The target is the UPF0102 protein E6H96_09975 from the Terrabacteria group.

Target sequence: MSAPCQGPTMAQDQPCRSRTRSQRTGDAAERLVADRLEAAGWTILGRNLRLSREELDLVAVDPGPPGALVLIEVRSRGTREFGLPEETFDHRKRRHLWTAAMRLLEVGQLPGGMAVPRLPIRVDLVVVEPPARPGSQPRIRHHRDALAI

Starting minibinder: MLRLNLSEEKKEEFYDLMLSFQTKKARKALKKVVEEKLDKDEMYEYLKKNAGVSEEDVKKLAELYAEDRPNISEFMKRMLPN

In silico complex, binder last:
């Protein structure tokens, strides 16, 4: 039993389908992060982009200095989840994001045909957590260069 | 766009190797290789001492580097943020 798929963003790149509670939470987190980055001067180049066999949450330009092309993995965490952000960003996901970054450099174009900016490439992890208190804003923790250990 | 002059199998090997070099120590060492334009043998000796990555992986990377040094150098520049 499917629910109607409504909303302007649902008509873009993806088939209309029913969405789970987890998917709706993730979409809201990605929107929040994108809005926060734009407010900080970043340029969002794409959301939920398919590249080869990977789906990229956000691709953006960090204006710097220095400027960077950034693949951003967005994680939503529930109130009962534990651990450091690095622990939710496992080896398989890091490998997949790294491969996507390498393919972007090789292909030179984002899905949709936009040229990849001539900037160093970076992968960031952004974790969105529930508000500390009811009614306050979700907490955002931004881990720049998350593949570096 | 950067076109690696490598078979698809070797491209995948290169991507996996470069991920294993994404520690802070290995990235610093790779930046030196690119900045100083080291050749295959210089790269091998430098990374063996300085990258904190297995000698086997250093050797594999140096061999791939020699196959397409100009394009791999450009990839490394793009993959090593400041």
């Amino acid at each position: 039993m499917s629910a109607p798929c409504q909303g302007p963003t649902m008509a873009q790149d993806q088939p209309c389908r029913s969405r789970t509670r987890s998917q709706r939470t993730g979409d809201a987190a990605e929107r929040l992060v994108a809005d926060r980055l734009e407010a900080a001067g970043w340029t969002i180049l794409g959301r939920n982009l398919r590249l080869s066999r990977e789906e990229l949450d956000l691709v953006a330009v960090d204006p710097g200095p220095p400027g960077a092309l950034v693949l951003i993995e967005v994680r939503s965490r529930g109130t009962r989840e534990f651990g450091l952000p690095e622990e939710t960003f496992d080896h398989r996901k890091r490998r997949h994001l790294w491969t996507a970054a390498m393919r972007l450099l090789e292909v030179g174009q984002l899905p949709g045909g936009m040229a990849v900016p001539r900037l160093p490439i970076r992968v960031d992890l952004v974790v969105v957590e529930p508000p500390a208190r009811p009614g306050s804003q979700p907490r955002i923790r931004h881990h720049r260069d998350a593949l570096a250990i | 766009m950067l076109r690696l002059n490598l078979s698809e199998e070797k491209k995948e090997e290169f991507y996996d190797l470069m991920l294993s070099f994404q520690t802070k120590k290995a990235r610093k060492a790779l930046k030196k290789v690119v900045e100083e334009k080291l050749d295959k043998d210089e790269m091998y000796e430098y990374l063996k001492k300085n990258a904190g990555v297995s000698e086997e992986d250093v050797k594999k990377l140096a061999e791939l580097y020699a196959e397409d040094r100009p394009n791999i150098s450009e990839f490394m520049k793009r993959m090593l943020p400041n």

All structures and changes in binding described here were predicted by computation, and none was confirmed by measurement.

The first mutant was L2Y+K11D+K24R+R27E. In the starting binder, L2 made a backbone hydrogen bond to target L105, K24 grazed I149, and K11 and R27 formed salt bridges with E106 and D145. The mutant was a far poorer predicted binder, with no reliable pose. Both bridges had become pairs of like charges, a probable cause, though no change was tested alone.

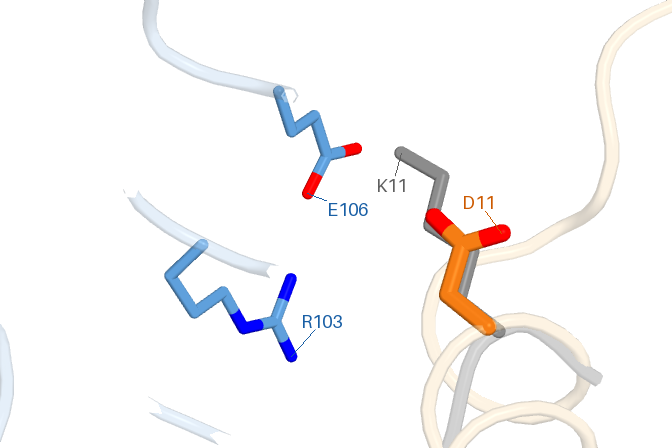
K11D on the parent's pose near target R103 and E106, with the old side chain gray, the new one orange and target residues blue. In every panel, a dashed line is a polar contact in that particular model; a bond that most other predictions lack is treated as absent in the text.

In E8K+E12I+Y15F+F75L, the original E8 had bridged to target R103, which E12 brushed. Y15 had hydrogen-bonded to E106 and packed on M102 and R103, while F75 covered M102, L105 and E106. These changes were predicted to weaken binding. K8 and I12 made no lasting contact, and F15 and L75 packed only on M102. Losing a salt bridge, the tyrosine hydroxyl and some packing may all have contributed.

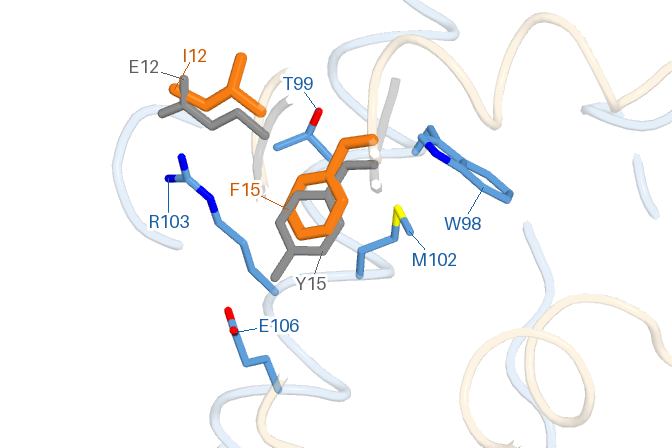
Y15F and E12I beside target W98, M102, R103 and E106.

Q22F+R27K replaced a glutamine resting on target W98 and the arginine that reached D145 and A148. Weaker binding was predicted. F22 spread over W98, L147 and A148, but K27 lost hold of the target and binder E8 lost its bridge. The added hydrophobic contact apparently did not compensate.

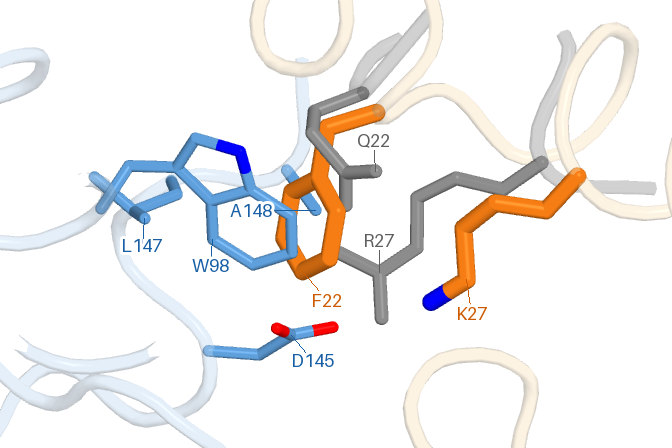
Q22F and R27K with target W98, D145, L147 and A148.

Y15W+L19Y altered two residues of the first helix: Y15, the hydrogen-bond partner of target E106, and L19, which lay against R95 and W98. The pair was predicted to be damaging. Y19 gained a hydrogen bond to H91, but W15 only packed on E106, and binder K11 and F75 stopped packing there. A looser grip on E106 may have outweighed the gain.

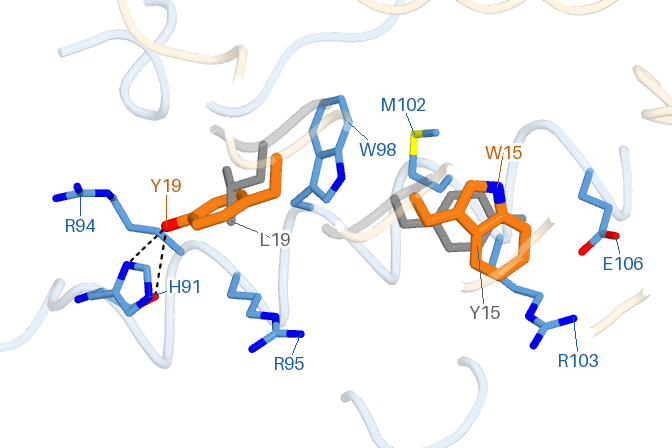
Y15W and L19Y among target H91, R95, W98, M102 and E106.

Y15F+L19H+F75Y+M79H changed four residues surrounding target W98 and M102, including M79, which packed on both. Predicted binding fell sharply, and no dependable pose emerged. Three nonpolar side chains had gained polar groups, which plausibly suited this hydrophobic patch poorly.

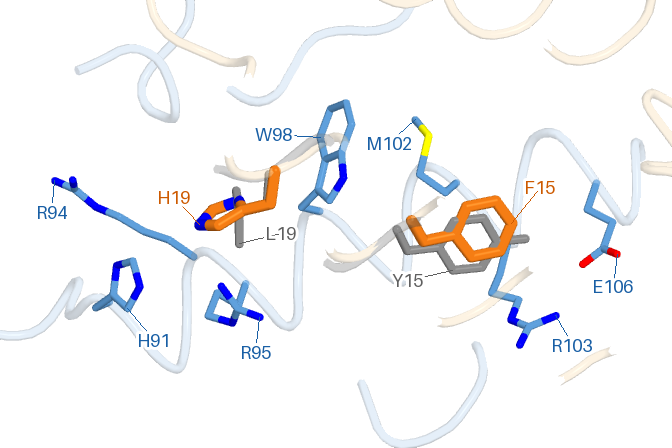
Y15F and L19H near target R95, W98, M102 and E106.

L80V shortened a residue in the binder's C-terminal loop that had no persistent target contact. It was predicted to strengthen binding and became the parent. V80 grazed target P120 and binder N82 now packed on it, although contacts with A148 and R122 disappeared. The tail may have settled differently, but the contacts do not clearly explain the gain.

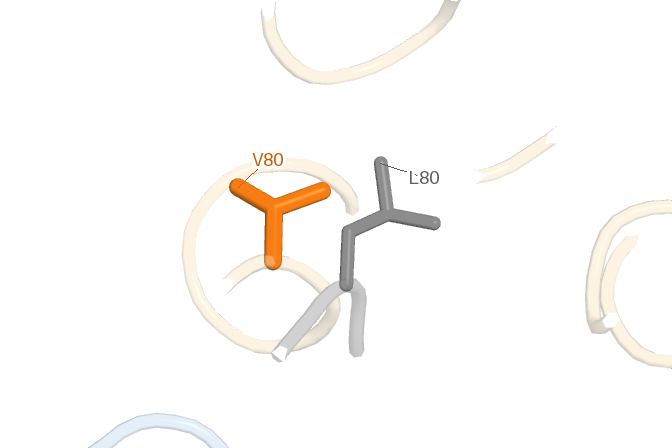
L80V, with no target residue close enough to be drawn.

Next came L2F+Y15V+D16E+L19F. In the parent, L2 packed on target L105, Y15 bonded to E106, D16 bridged to R95, and L19 rested on R95 and W98. This was a poorer predicted binder. E16 kept the bridge and F19 extended to H91 and R94, but V15 lost E106 and R103, and binder E8 lost its bridge. Again, the missing tyrosine was a plausible cause.

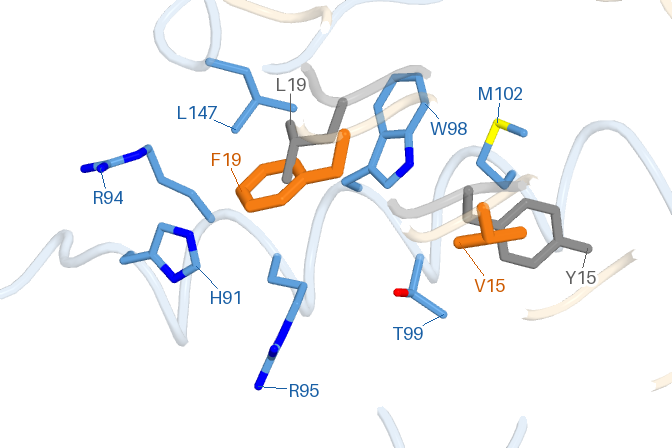
Y15V and L19F with target H91, R95, W98 and M102.

M1P+R27K changed the N-terminal methionine, which skimmed target L105 to V107 and R118, and the arginine paired with D145. The combination was predicted to be advantageous and was carried forward. P1 lay lightly along L105 to G108, and this time K27 kept the salt bridge. Proline may have steadied the terminus, though the two changes were not separated.

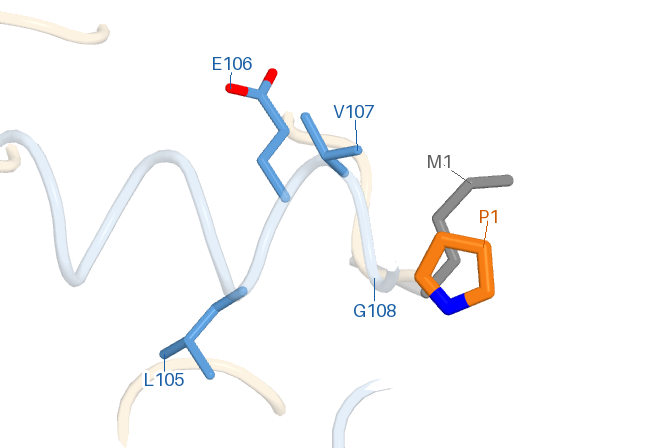
M1P alongside target L105, E106, V107 and G108.

In L2I+M18G+S20E+F75M, the outgoing L2 had made backbone bonds to target L105 and E106, and M18 had packed on W98. S20 had no regular partner, and F75 covered M102, L105 and E106. The mutant was a better predicted binder and became the parent. I2 kept the bond to L105, G18 only grazed W98, E20 stayed free, and M75 packed on L105 alone. Smaller side chains might have eased the fit, but the thinner contacts offer no clear explanation.

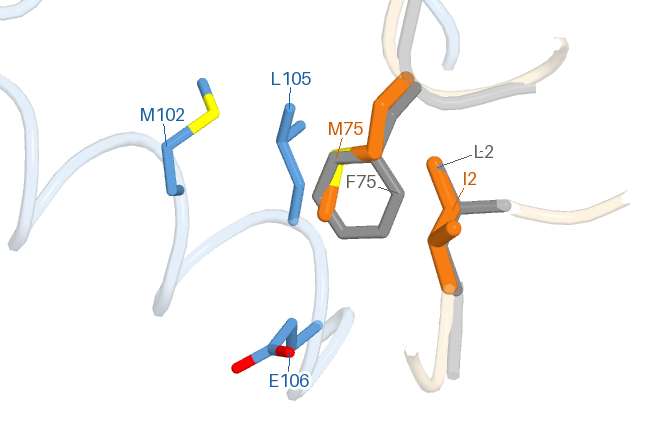
F75M and L2I near target M102, L105 and E106.

E12D shortened an acidic residue that just reached target R95. It was predicted to be tolerated, with little change in binding, and the parent was retained. D12 made no sustained contact, suggesting that the original touch mattered little.

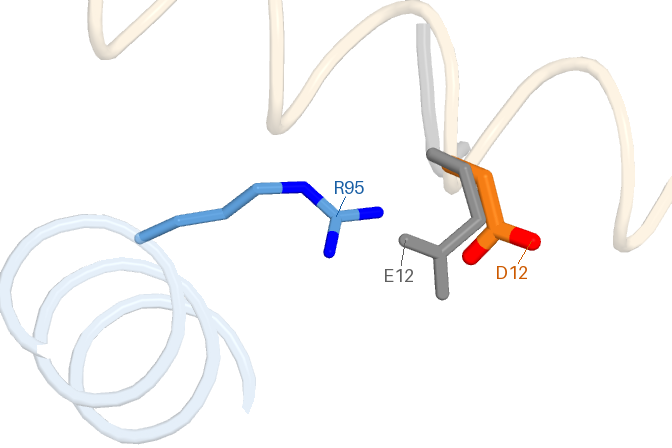
E12D near target R95.

Y15N+P81I replaced the tyrosine spanning target M102 and E106 and a proline lightly touching P66 and P120. Binding was predicted to weaken. N15 found a hydrogen bond to T99 but lost E106, while I81 grazed P120 and binder N82 left it. Asparagine was presumably too short to stand in for tyrosine, though the tail may share responsibility.

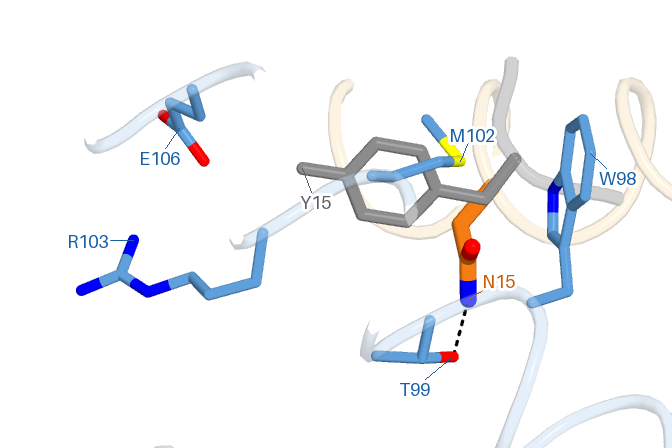
Y15N with target W98, T99, M102 and E106.

G18K put a long, charged side chain where glycine had scarcely met target W98. It was predicted to be severely damaging. K18 packed on W98, but binder L19 no longer did. Since methionine had once fitted here alongside the L19 contact, lysine's charge was a likelier problem than length alone.

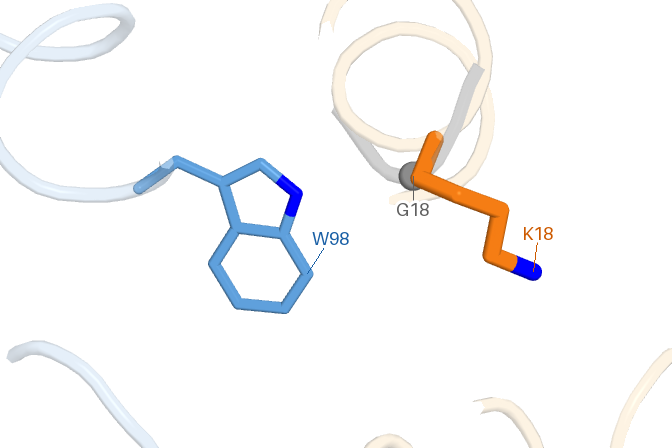
G18K beside target W98.

P1M+F21L restored methionine where proline now packed on target G108, and shrank a phenylalanine with no stable target contact. The result was a much poorer predicted binder, lacking a credible pose. Earlier parents had bound in the models with M1, so suspicion fell on F21L, which may have disturbed the binder's own packing.

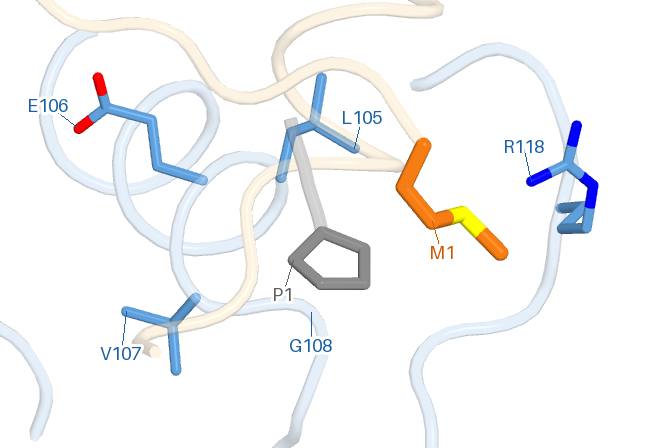
P1M on the parent's pose near target L105 to G108 and R118.

R78S removed an arginine that packed on target L105, R118 and L119 and hydrogen-bonded to the backbone of P117 and L119. Predicted binding was essentially unchanged, and the parent stayed. S78 still touched L105 and kept the position's backbone-to-backbone bond with I121, while binder M75 gained contact with E106. The main chain seemed to matter more here than arginine's many contacts.

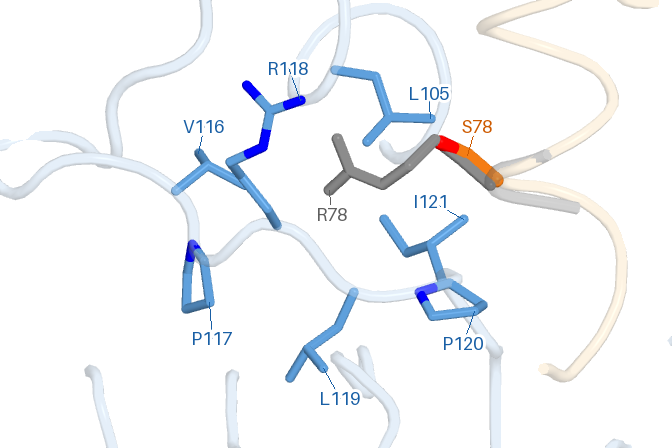
R78S beside target L105 and the stretch from V116 to I121.

L4R changed a loop leucine that only brushed target E106. The change was predicted to weaken binding. R4 formed no salt bridge, binder I2 lost its backbone bond to L105, and binder E8 moved close to the like-charged E106. The leucine had probably helped position the N-terminal loop.

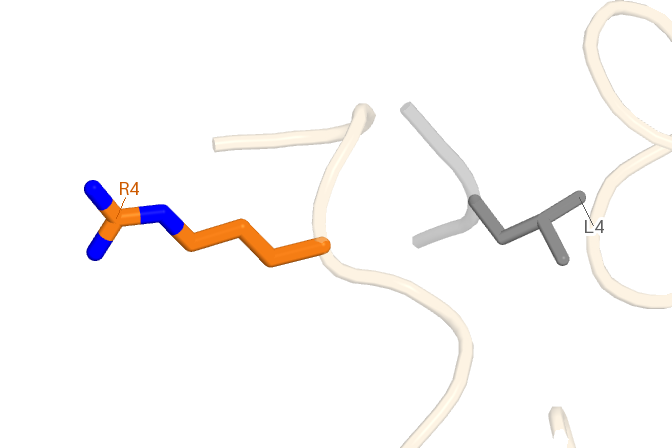
L4R with the parent laid onto the mutant's pose and no target residue close enough to be drawn.

M79V substituted a short, branched residue for the methionine packed against target W98. A large loss of binding was predicted, and the pose became uncertain. Valine probably lacked the reach to cover the tryptophan, and it also suits a helix less well.

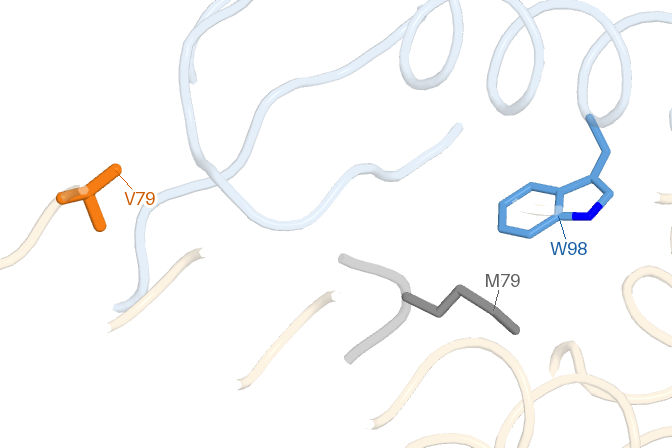
M79V on the parent's pose beside target W98.

L4I+D16N+M75E+K77R altered L4 and K77, which grazed target E106 and P120, along with the D16 bridge to R95 and the M75 contact with L105. It was predicted to weaken binding greatly and gave no trustworthy pose. Neutralizing the aspartate and placing an acid near L105 and E106 were both plausible causes.

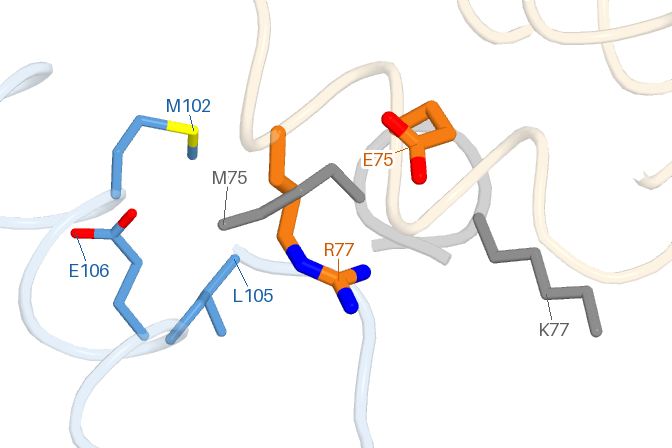
M75E and K77R on the parent's pose near target M102, L105 and E106.

The best design carried M1P+L2I+M18G+S20E+R27K+F75M+L80V. It was a far better predicted binder than the start, with a confidently modelled interface.

Final sequence: PIRLNLSEEKKEEFYDLGLEFQTKKAKKALKKVVEEKLDKDEMYEYLKKNAGVSEEDVKKLAELYAEDRPNISEMMKRMVPN

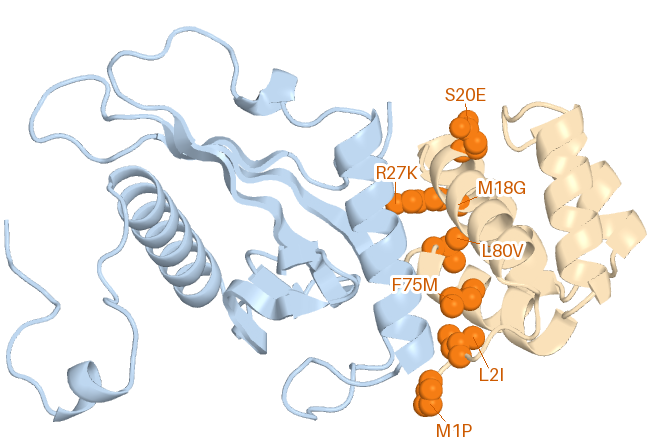
The final complex, with the target pale blue, the binder pale orange and side chains differing from the start shown as orange spheres.

The predictions favor a binder that covers the target's W98, M102 and L105 with mostly nonpolar side chains. Binder L19, Q22 and especially the long M79 lay against W98, and M75 met L105. Tyrosine appeared best at position 15, where it packed on M102 and hydrogen-bonded to E106. Every mutant replacing it fared worse, although each carried other changes.

Around this patch, the models favor complementary charges: binder K11, D16, K27 and E74 paired with target E106, R95, D145 and R118, respectively. Backbone bonds from positions 2 and 78 held target L105 and I121, and position 78 accepted serine as readily as arginine. At the ends of the binder, valine was favored at 80, and proline at 1 arrived with a predicted gain. The predictions argue against lysine at 18, arginine at 4 and valine at 79. Less directly, they disfavor reversing the salt bridges at 11 and 27, shrinking F21, or adding polar groups at 75 and 79.